A nanobody against a C-type lectin-like protein from Pelodiscus sinensis

Our starting design was a nanobody that lay against a helix and the neighbouring strands of its target, a C-type lectin-like protein from the turtle Pelodiscus sinensis. Every structure and binding outcome here came from computation, not experiment. Residues are numbered sequentially along each chain, without an antibody scheme.

The target sequence: SGRKASGCRHGWMHYGDHCFRFFPQKVTWSAAEVQCQHHHPSAHLASILSERERDVVAHYLSMSTSYARVWIGLHNPNKDRTWVWTDGSLFRYDSWNPGEPNNRGGREFCVEVWAHTGKQSLKHTCSSKGAPSGPCVH

The starting binder: QVQLQESGGGLVQPGGSLRLSCAASGDVSSILFMGWYRQSPGKQRELVATISSEGITLHVYSVKGRFTISRENAKNAWYLQMNSLKPEDTGVYYCHALTRNFDKSWGQGTQVTVSS

Predicted complex (target, then binder):
């Protein structure tokens, strides 16, 4: 409907009603999320809400980058086991790697996905520049 | 190893159509994802369309409704049907395969020129 009339910006891929693009610069998780809004005010780091979406993200990342892991929009801002997507989506689906999440409480953790599987792992330091900005999605 | 050979490029008027073909040989059963990339003059190579082994397709927005990636399993061939071509679609188009061992293969490219 009306939301689709504006389309996606140059270089952005589309899937369903969404536009998405991977930006390869290594940044902190917070910088990655802010950079998505810089590219488009409605954009966030990707959420993964189903196995199909996980497969699509893994497909796109596998074809778009050689990085093994990238940020996604999942974190625990209350420093507990309550996981929150930055785009406001309800957290119901998870696809954690074995042994995850292994957060020890009292700290904020940020989540990466492994590019080829889309499976989630905690990053113990959200301020690390160890991962590229994940796909921005709107 | 997988070897890829593109064909079907050429010179076409705006609004015209071309069908690119990518023939694969070697360990074709190992291919997990296949994609088409293009390199426009003065720009970096960009992903245009990609298809998974399950048939899920992704396209860059600028080609939405105009380009369709597909496969023909019997011939070990993948296609990019390009309709309603525009001058900005001009470039060298490359077929690219990613195997389940994450090995990458590229074709040599085929030129597409859209000029009025």

The binder's Phe33, in CDR1, rested on the target helix at His59, Ser62 and Met63, while Leu58, in CDR2, sat in a largely aromatic patch. The backbones of binder His59 and Tyr61 formed hydrogen bonds with those of target His14 and Trp12, respectively. Each variant was made from the best design so far, the incumbent, and compared with it.

We begin with p.Phe33Gly, which removed the ring lying on target His59, Ser62 and Met63. Once this swap was made, the predicted interaction was strengthened, and the variant became the incumbent. Gly33 only grazed the helix, but binder Ser52 now reached target His59, and binder Ile56 met target Asp55 and Val56. The binder may have settled differently, though the contacts do not fully explain the gain.

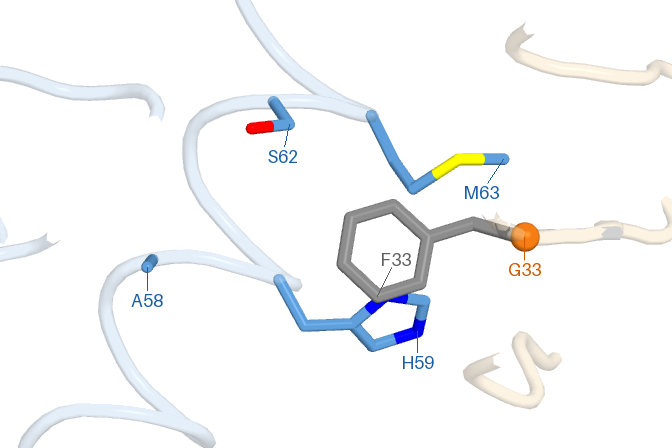
The p.Phe33Gly swap beside target Ala58, His59, Ser62 and Met63, with the old side chain gray, the new residue orange and the target blue. The close-ups each come from a single predicted structure, whose polar contacts are dashed; a bond that most other predictions lack is treated as absent in the text.

Next, p.Phe102Leu replaced a CDR3 ring that leaned on target His116. One would expect this variant to bind about as tightly as the incumbent, which stayed. Leucine kept the contact, so aromaticity seemed unnecessary there.

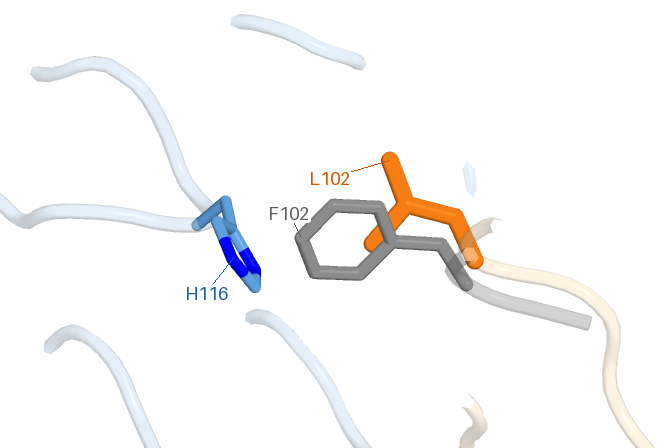
The p.Phe102Leu swap beside target His116.

The swap p.Ile56Phe enlarged the CDR2 residue touching target Asp55 and Val56. With it in place, the binder was predicted to underperform the incumbent badly. The pose shifted, leaving Phe56 just brushing target Ser62. Perhaps the rigid ring could not fit where isoleucine had.

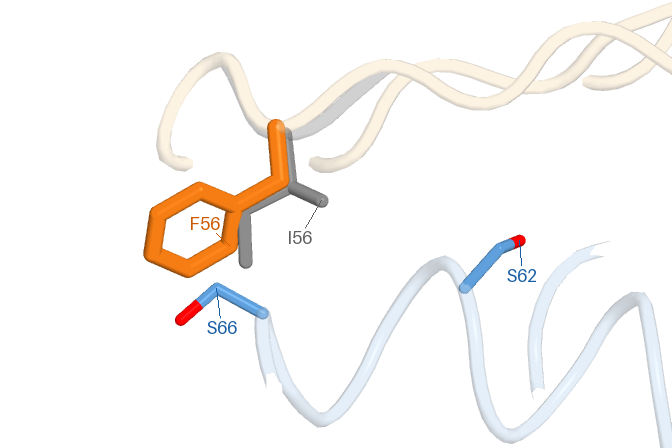
The p.Ile56Phe swap with target Ser62 and Ser66, the old binder laid onto the new pose.

With p.Leu58Lys, a charge replaced the leucine nestled among target Tyr15, Phe20, Val56 and Tyr60. The modelled interaction was severely undermined, and no reliable pose emerged. Burying a charge in so hydrophobic a patch was probably too costly.

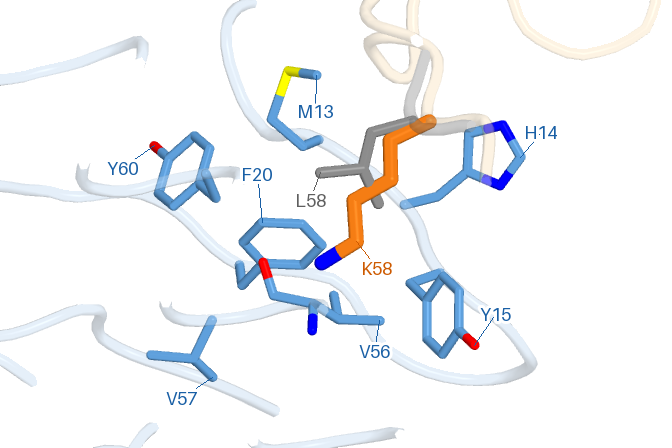
The p.Leu58Lys variant laid onto the earlier pose, near target Tyr15, Phe20, Val56 and Tyr60.

Then p.Ser52Leu was paired with p.Phe102Leu, at positions touching target His59 and His116, respectively. This variant was expected to bind far more weakly than the incumbent. Both leucines kept those contacts, but binder Ile56 slid from target Asp55 and Val56 to Arg52, and binder Leu58 lost target Tyr60. Since Leu102 alone had been neutral, extra bulk at position 52 was the likelier cause.

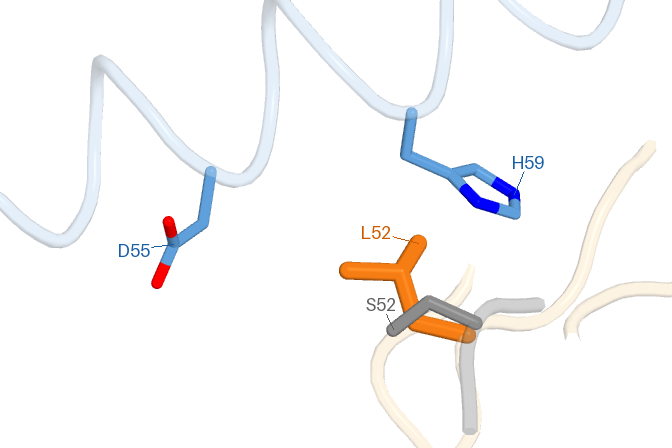
The p.Ser52Leu swap beside target Asp55 and His59.

Another pair, p.Ile56Thr and p.Phe102Gly, trimmed the side chains meeting target Asp55 and Val56 in one case and His116 in the other. The binder appeared, in prediction, to fall far short of the incumbent, and could not be placed with confidence. Both swaps gave up hydrophobic surface, and either could have been responsible.

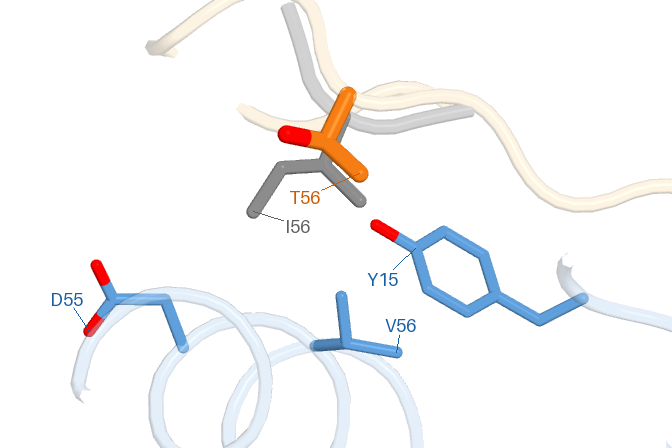
The p.Ile56Thr swap laid onto the earlier pose, near target Tyr15, Asp55 and Val56.

The swap p.Gly33Ala added a methyl group where glycine skimmed target His59 and Met63. The predicted interaction was greatly weakened, with no dependable pose. Simple crowding is a poor explanation, since the much larger phenylalanine had fitted here, and the contacts offer no better one.

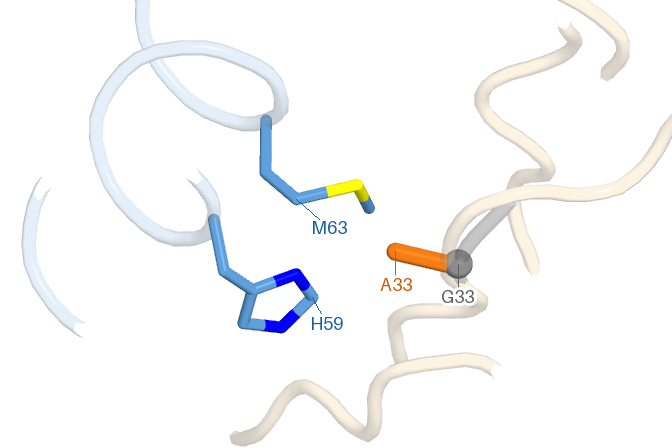
The p.Gly33Ala variant laid onto the earlier pose, near target His59 and Met63.

In CDR3, p.Phe102Asp and p.Lys104Leu changed the ring on target His116 and the lysine hydrogen-bonded to the backbone of target Ser62. One would expect far weaker binding than the incumbent's, and no convincing pose was found. Leucine's side chain cannot donate a hydrogen bond, and aspartate offers little nonpolar surface, but their effects could not be separated.

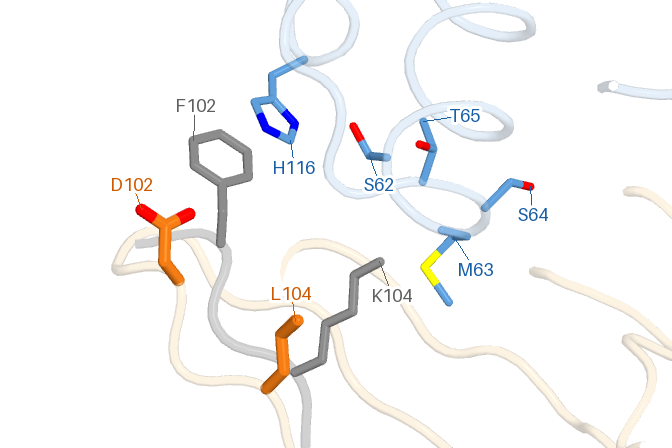
The p.Lys104Leu and p.Phe102Asp swaps laid onto the earlier pose, near target Ser62, Met63 and His116.

Next came p.Leu58Phe with p.Leu98Glu. The first leucine occupied the target's aromatic patch, and the second lay on target Ser62 and Met63. With both swaps in place, the binder was predicted to trail the incumbent by a wide margin, and its pose was uncertain. An oversized ring, a charge beside methionine, or both might have been to blame.

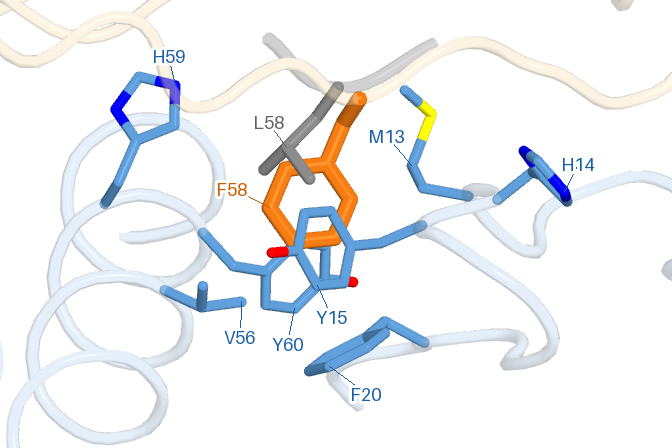
The p.Leu58Phe swap among target residues including Tyr15, Phe20, Val56 and Tyr60.

The swaps p.Gly33Tyr and p.Lys104Arg altered the glycine near target His59 and Met63 and the lysine bonded to the backbone of target Ser62. Once they were made, the computed interaction was strengthened, and this became the incumbent. Tyr33 covered target His59, Ser62 and Met63, Arg104 kept the hydrogen bond, and binder Tyr37 packed against target Met63. The contacts that binder Ser52 and Ile56 had gained with Gly33 disappeared. Fuller coverage of the helix may have helped, but neither swap was tested alone.

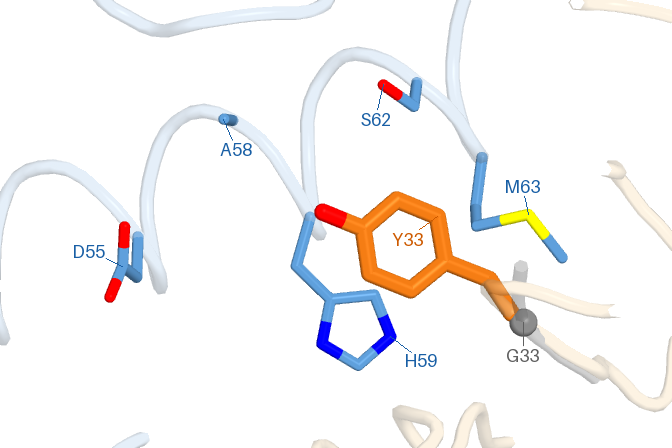
The p.Gly33Tyr swap beside target Asp55, Ala58, His59, Ser62 and Met63.

The swap p.Leu32Phe changed a CDR1 residue with no steady hold on the target. This variant was expected to bind about as tightly as the incumbent and was not kept. Phenylalanine found no lasting contact either, which probably explains the tie.

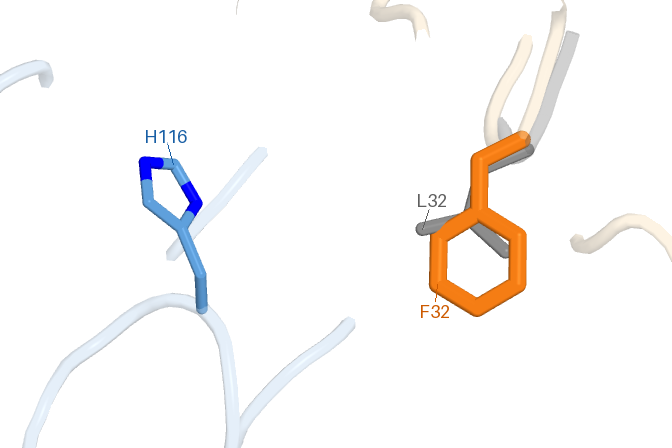
The p.Leu32Phe swap, shown with target His116.

Then p.Tyr33Phe and p.Phe102Leu modified the rings on the target helix and on target His116, respectively. The binder appeared to match the incumbent in prediction, so neither swap was retained. Both positions kept their partners, although binder Leu58 lost target Phe20. The tyrosine hydroxyl thus seemed dispensable. Because this variant had the starting Phe33 back, it also hinted that Arg104 contributed to the earlier gain.

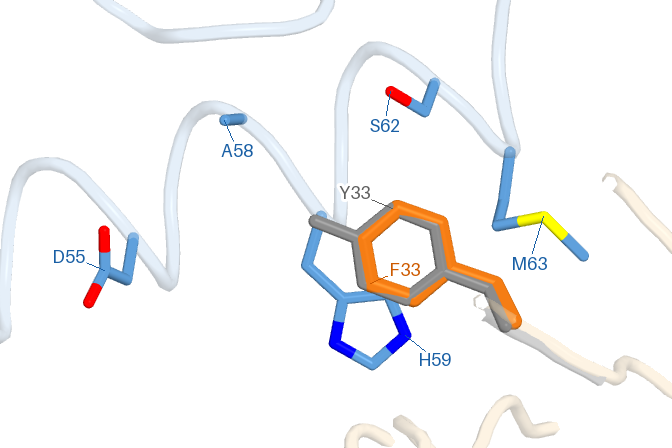
The p.Tyr33Phe swap beside target Asp55, Ala58, His59, Ser62 and Met63.

With p.Gly35Ser, a small polar side chain entered where glycine had only brushed target Met63. The predicted interaction was undermined. Serine made no firmer contact, and target Met63 traded binder Tyr37 for Thr50 and Leu98, while binder Leu58 lost target Phe20. Even this small addition may have disturbed the packing around the methionine.

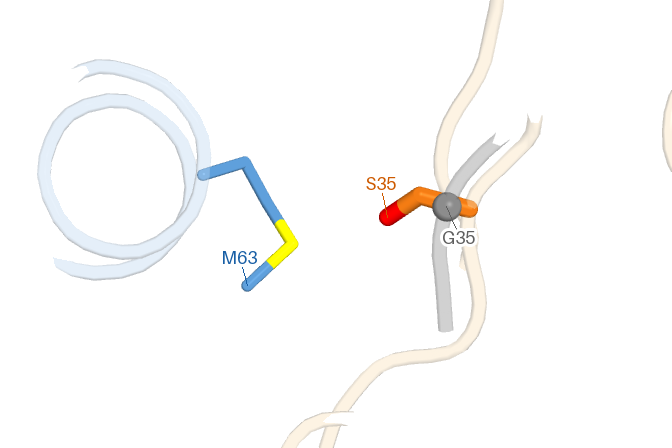
The p.Gly35Ser swap beside target Met63.

The swap p.Leu98Val shortened a CDR3 residue that by now only grazed target Ser62 and Met63. One would expect binding on a par with the incumbent, which remained. Val98 and binder Thr50 packed on target Met63, and binder Arg104 bonded to the backbone of target Thr65. These additions evidently brought little net benefit.

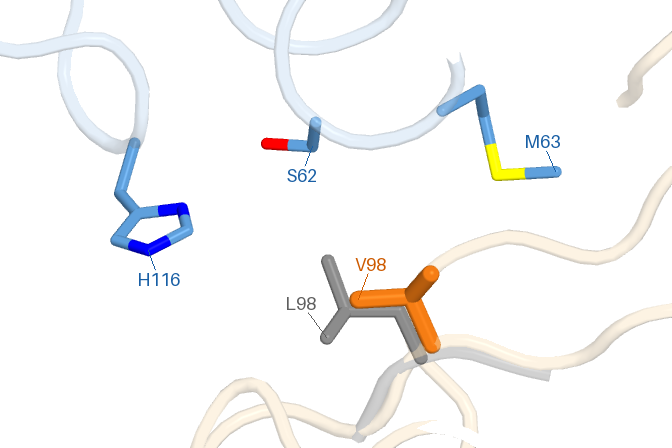
The p.Leu98Val swap with target Ser62, Met63 and His116.

Nearby, p.His96Arg replaced a histidine in faint contact with target Met63. With arginine in place, the binder was predicted to match the incumbent, and the swap was set aside. The contact stayed marginal, suggesting that this position carried little of the interface.

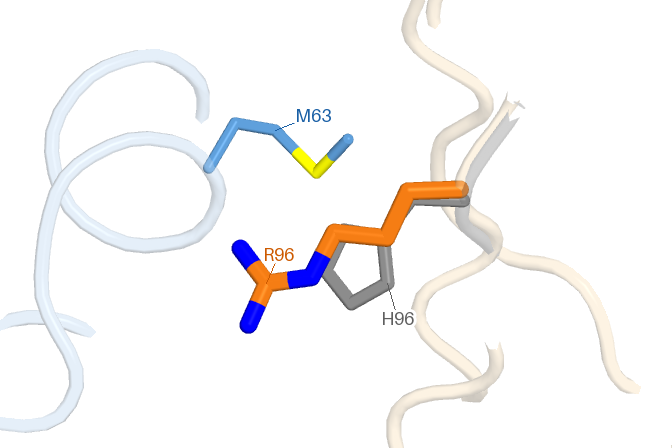
The p.His96Arg swap beside target Met63.

The swap p.Leu58Ile moved the branch point of the side chain touching target Tyr15, Phe20, His59 and Tyr60. The modelled interaction was preserved, and the incumbent stood. Isoleucine exchanged target Tyr15 for Met13 and kept the rest, probably because it offered similar size and hydrophobicity.

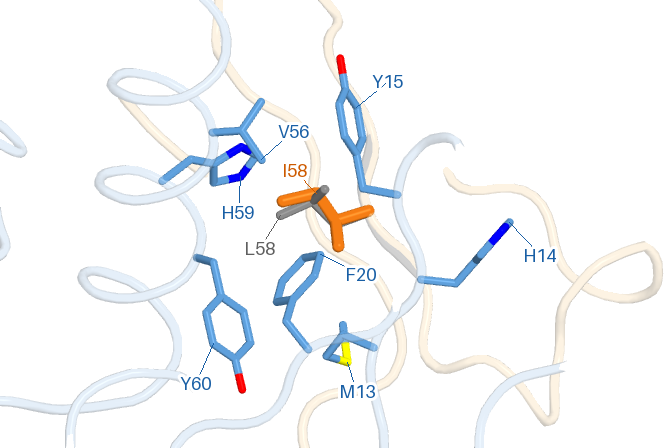
The p.Leu58Ile swap among target Met13, Tyr15, Phe20, His59 and Tyr60.

With p.Leu32Tyr, we returned to the leucine that lacked a steady target partner. This variant was expected to bind much like the incumbent and did not replace it. Tyrosine also stayed unengaged, the likely reason so little changed. Elsewhere, binder Arg104 bonded to the backbone of target Thr65, and binder Leu58 lost target Phe20.

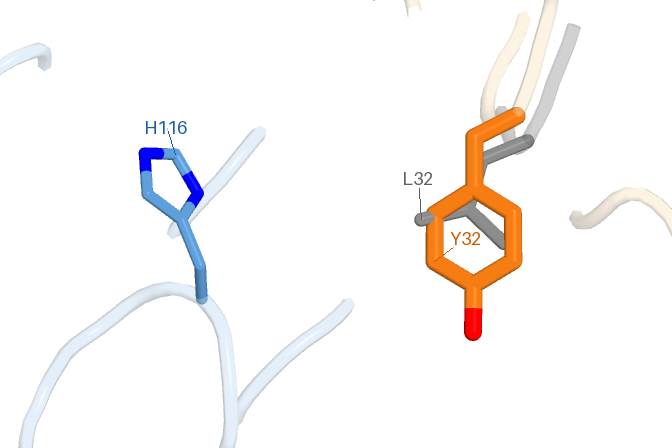
The p.Leu32Tyr swap, shown with target His116.

The best design overall therefore differed from the start by p.Phe33Tyr and p.Lys104Arg. It had a confidently modelled interface and was predicted to bind far better than the starting nanobody.

Its sequence: QVQLQESGGGLVQPGGSLRLSCAASGDVSSILYMGWYRQSPGKQRELVATISSEGITLHVYSVKGRFTISRENAKNAWYLQMNSLKPEDTGVYYCHALTRNFDRSWGQGTQVTVSS

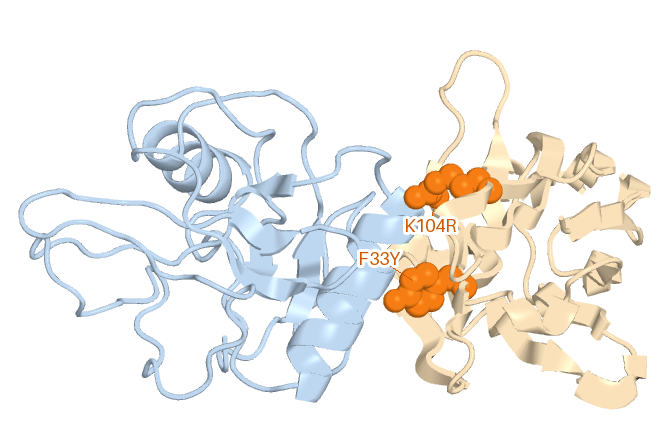
The final complex, with the target pale blue, the binder pale orange and the side chains that differ from the start as orange spheres.

So what does this target want? The predictions favored a medium aliphatic side chain, leucine or isoleucine, at binder position 58, against the patch around target Phe20 and Tyr60. On the helix at target His59, Ser62 and Met63, they favored tyrosine or phenylalanine at binder position 33, together with Arg104 bonding to the backbone of target Ser62. Glycine also served at 33, though alanine did not. Phenylalanine or leucine suited binder position 102, against target His116. The best design also retained binder Tyr37 on target Met63, Thr50 on target His59, and the backbone bonds to target Trp12 and His14, although the binder residues involved were never varied.

The predictions argued against lysine at binder position 58, phenylalanine at 56, serine at 35 and probably leucine at 52. Acidic residues at 98 or 102, like Thr56, Phe58, Gly102 and Leu104, fared badly only in pairs and remain suspects. The swaps at 32 and 96, and valine at 98, made little predicted difference.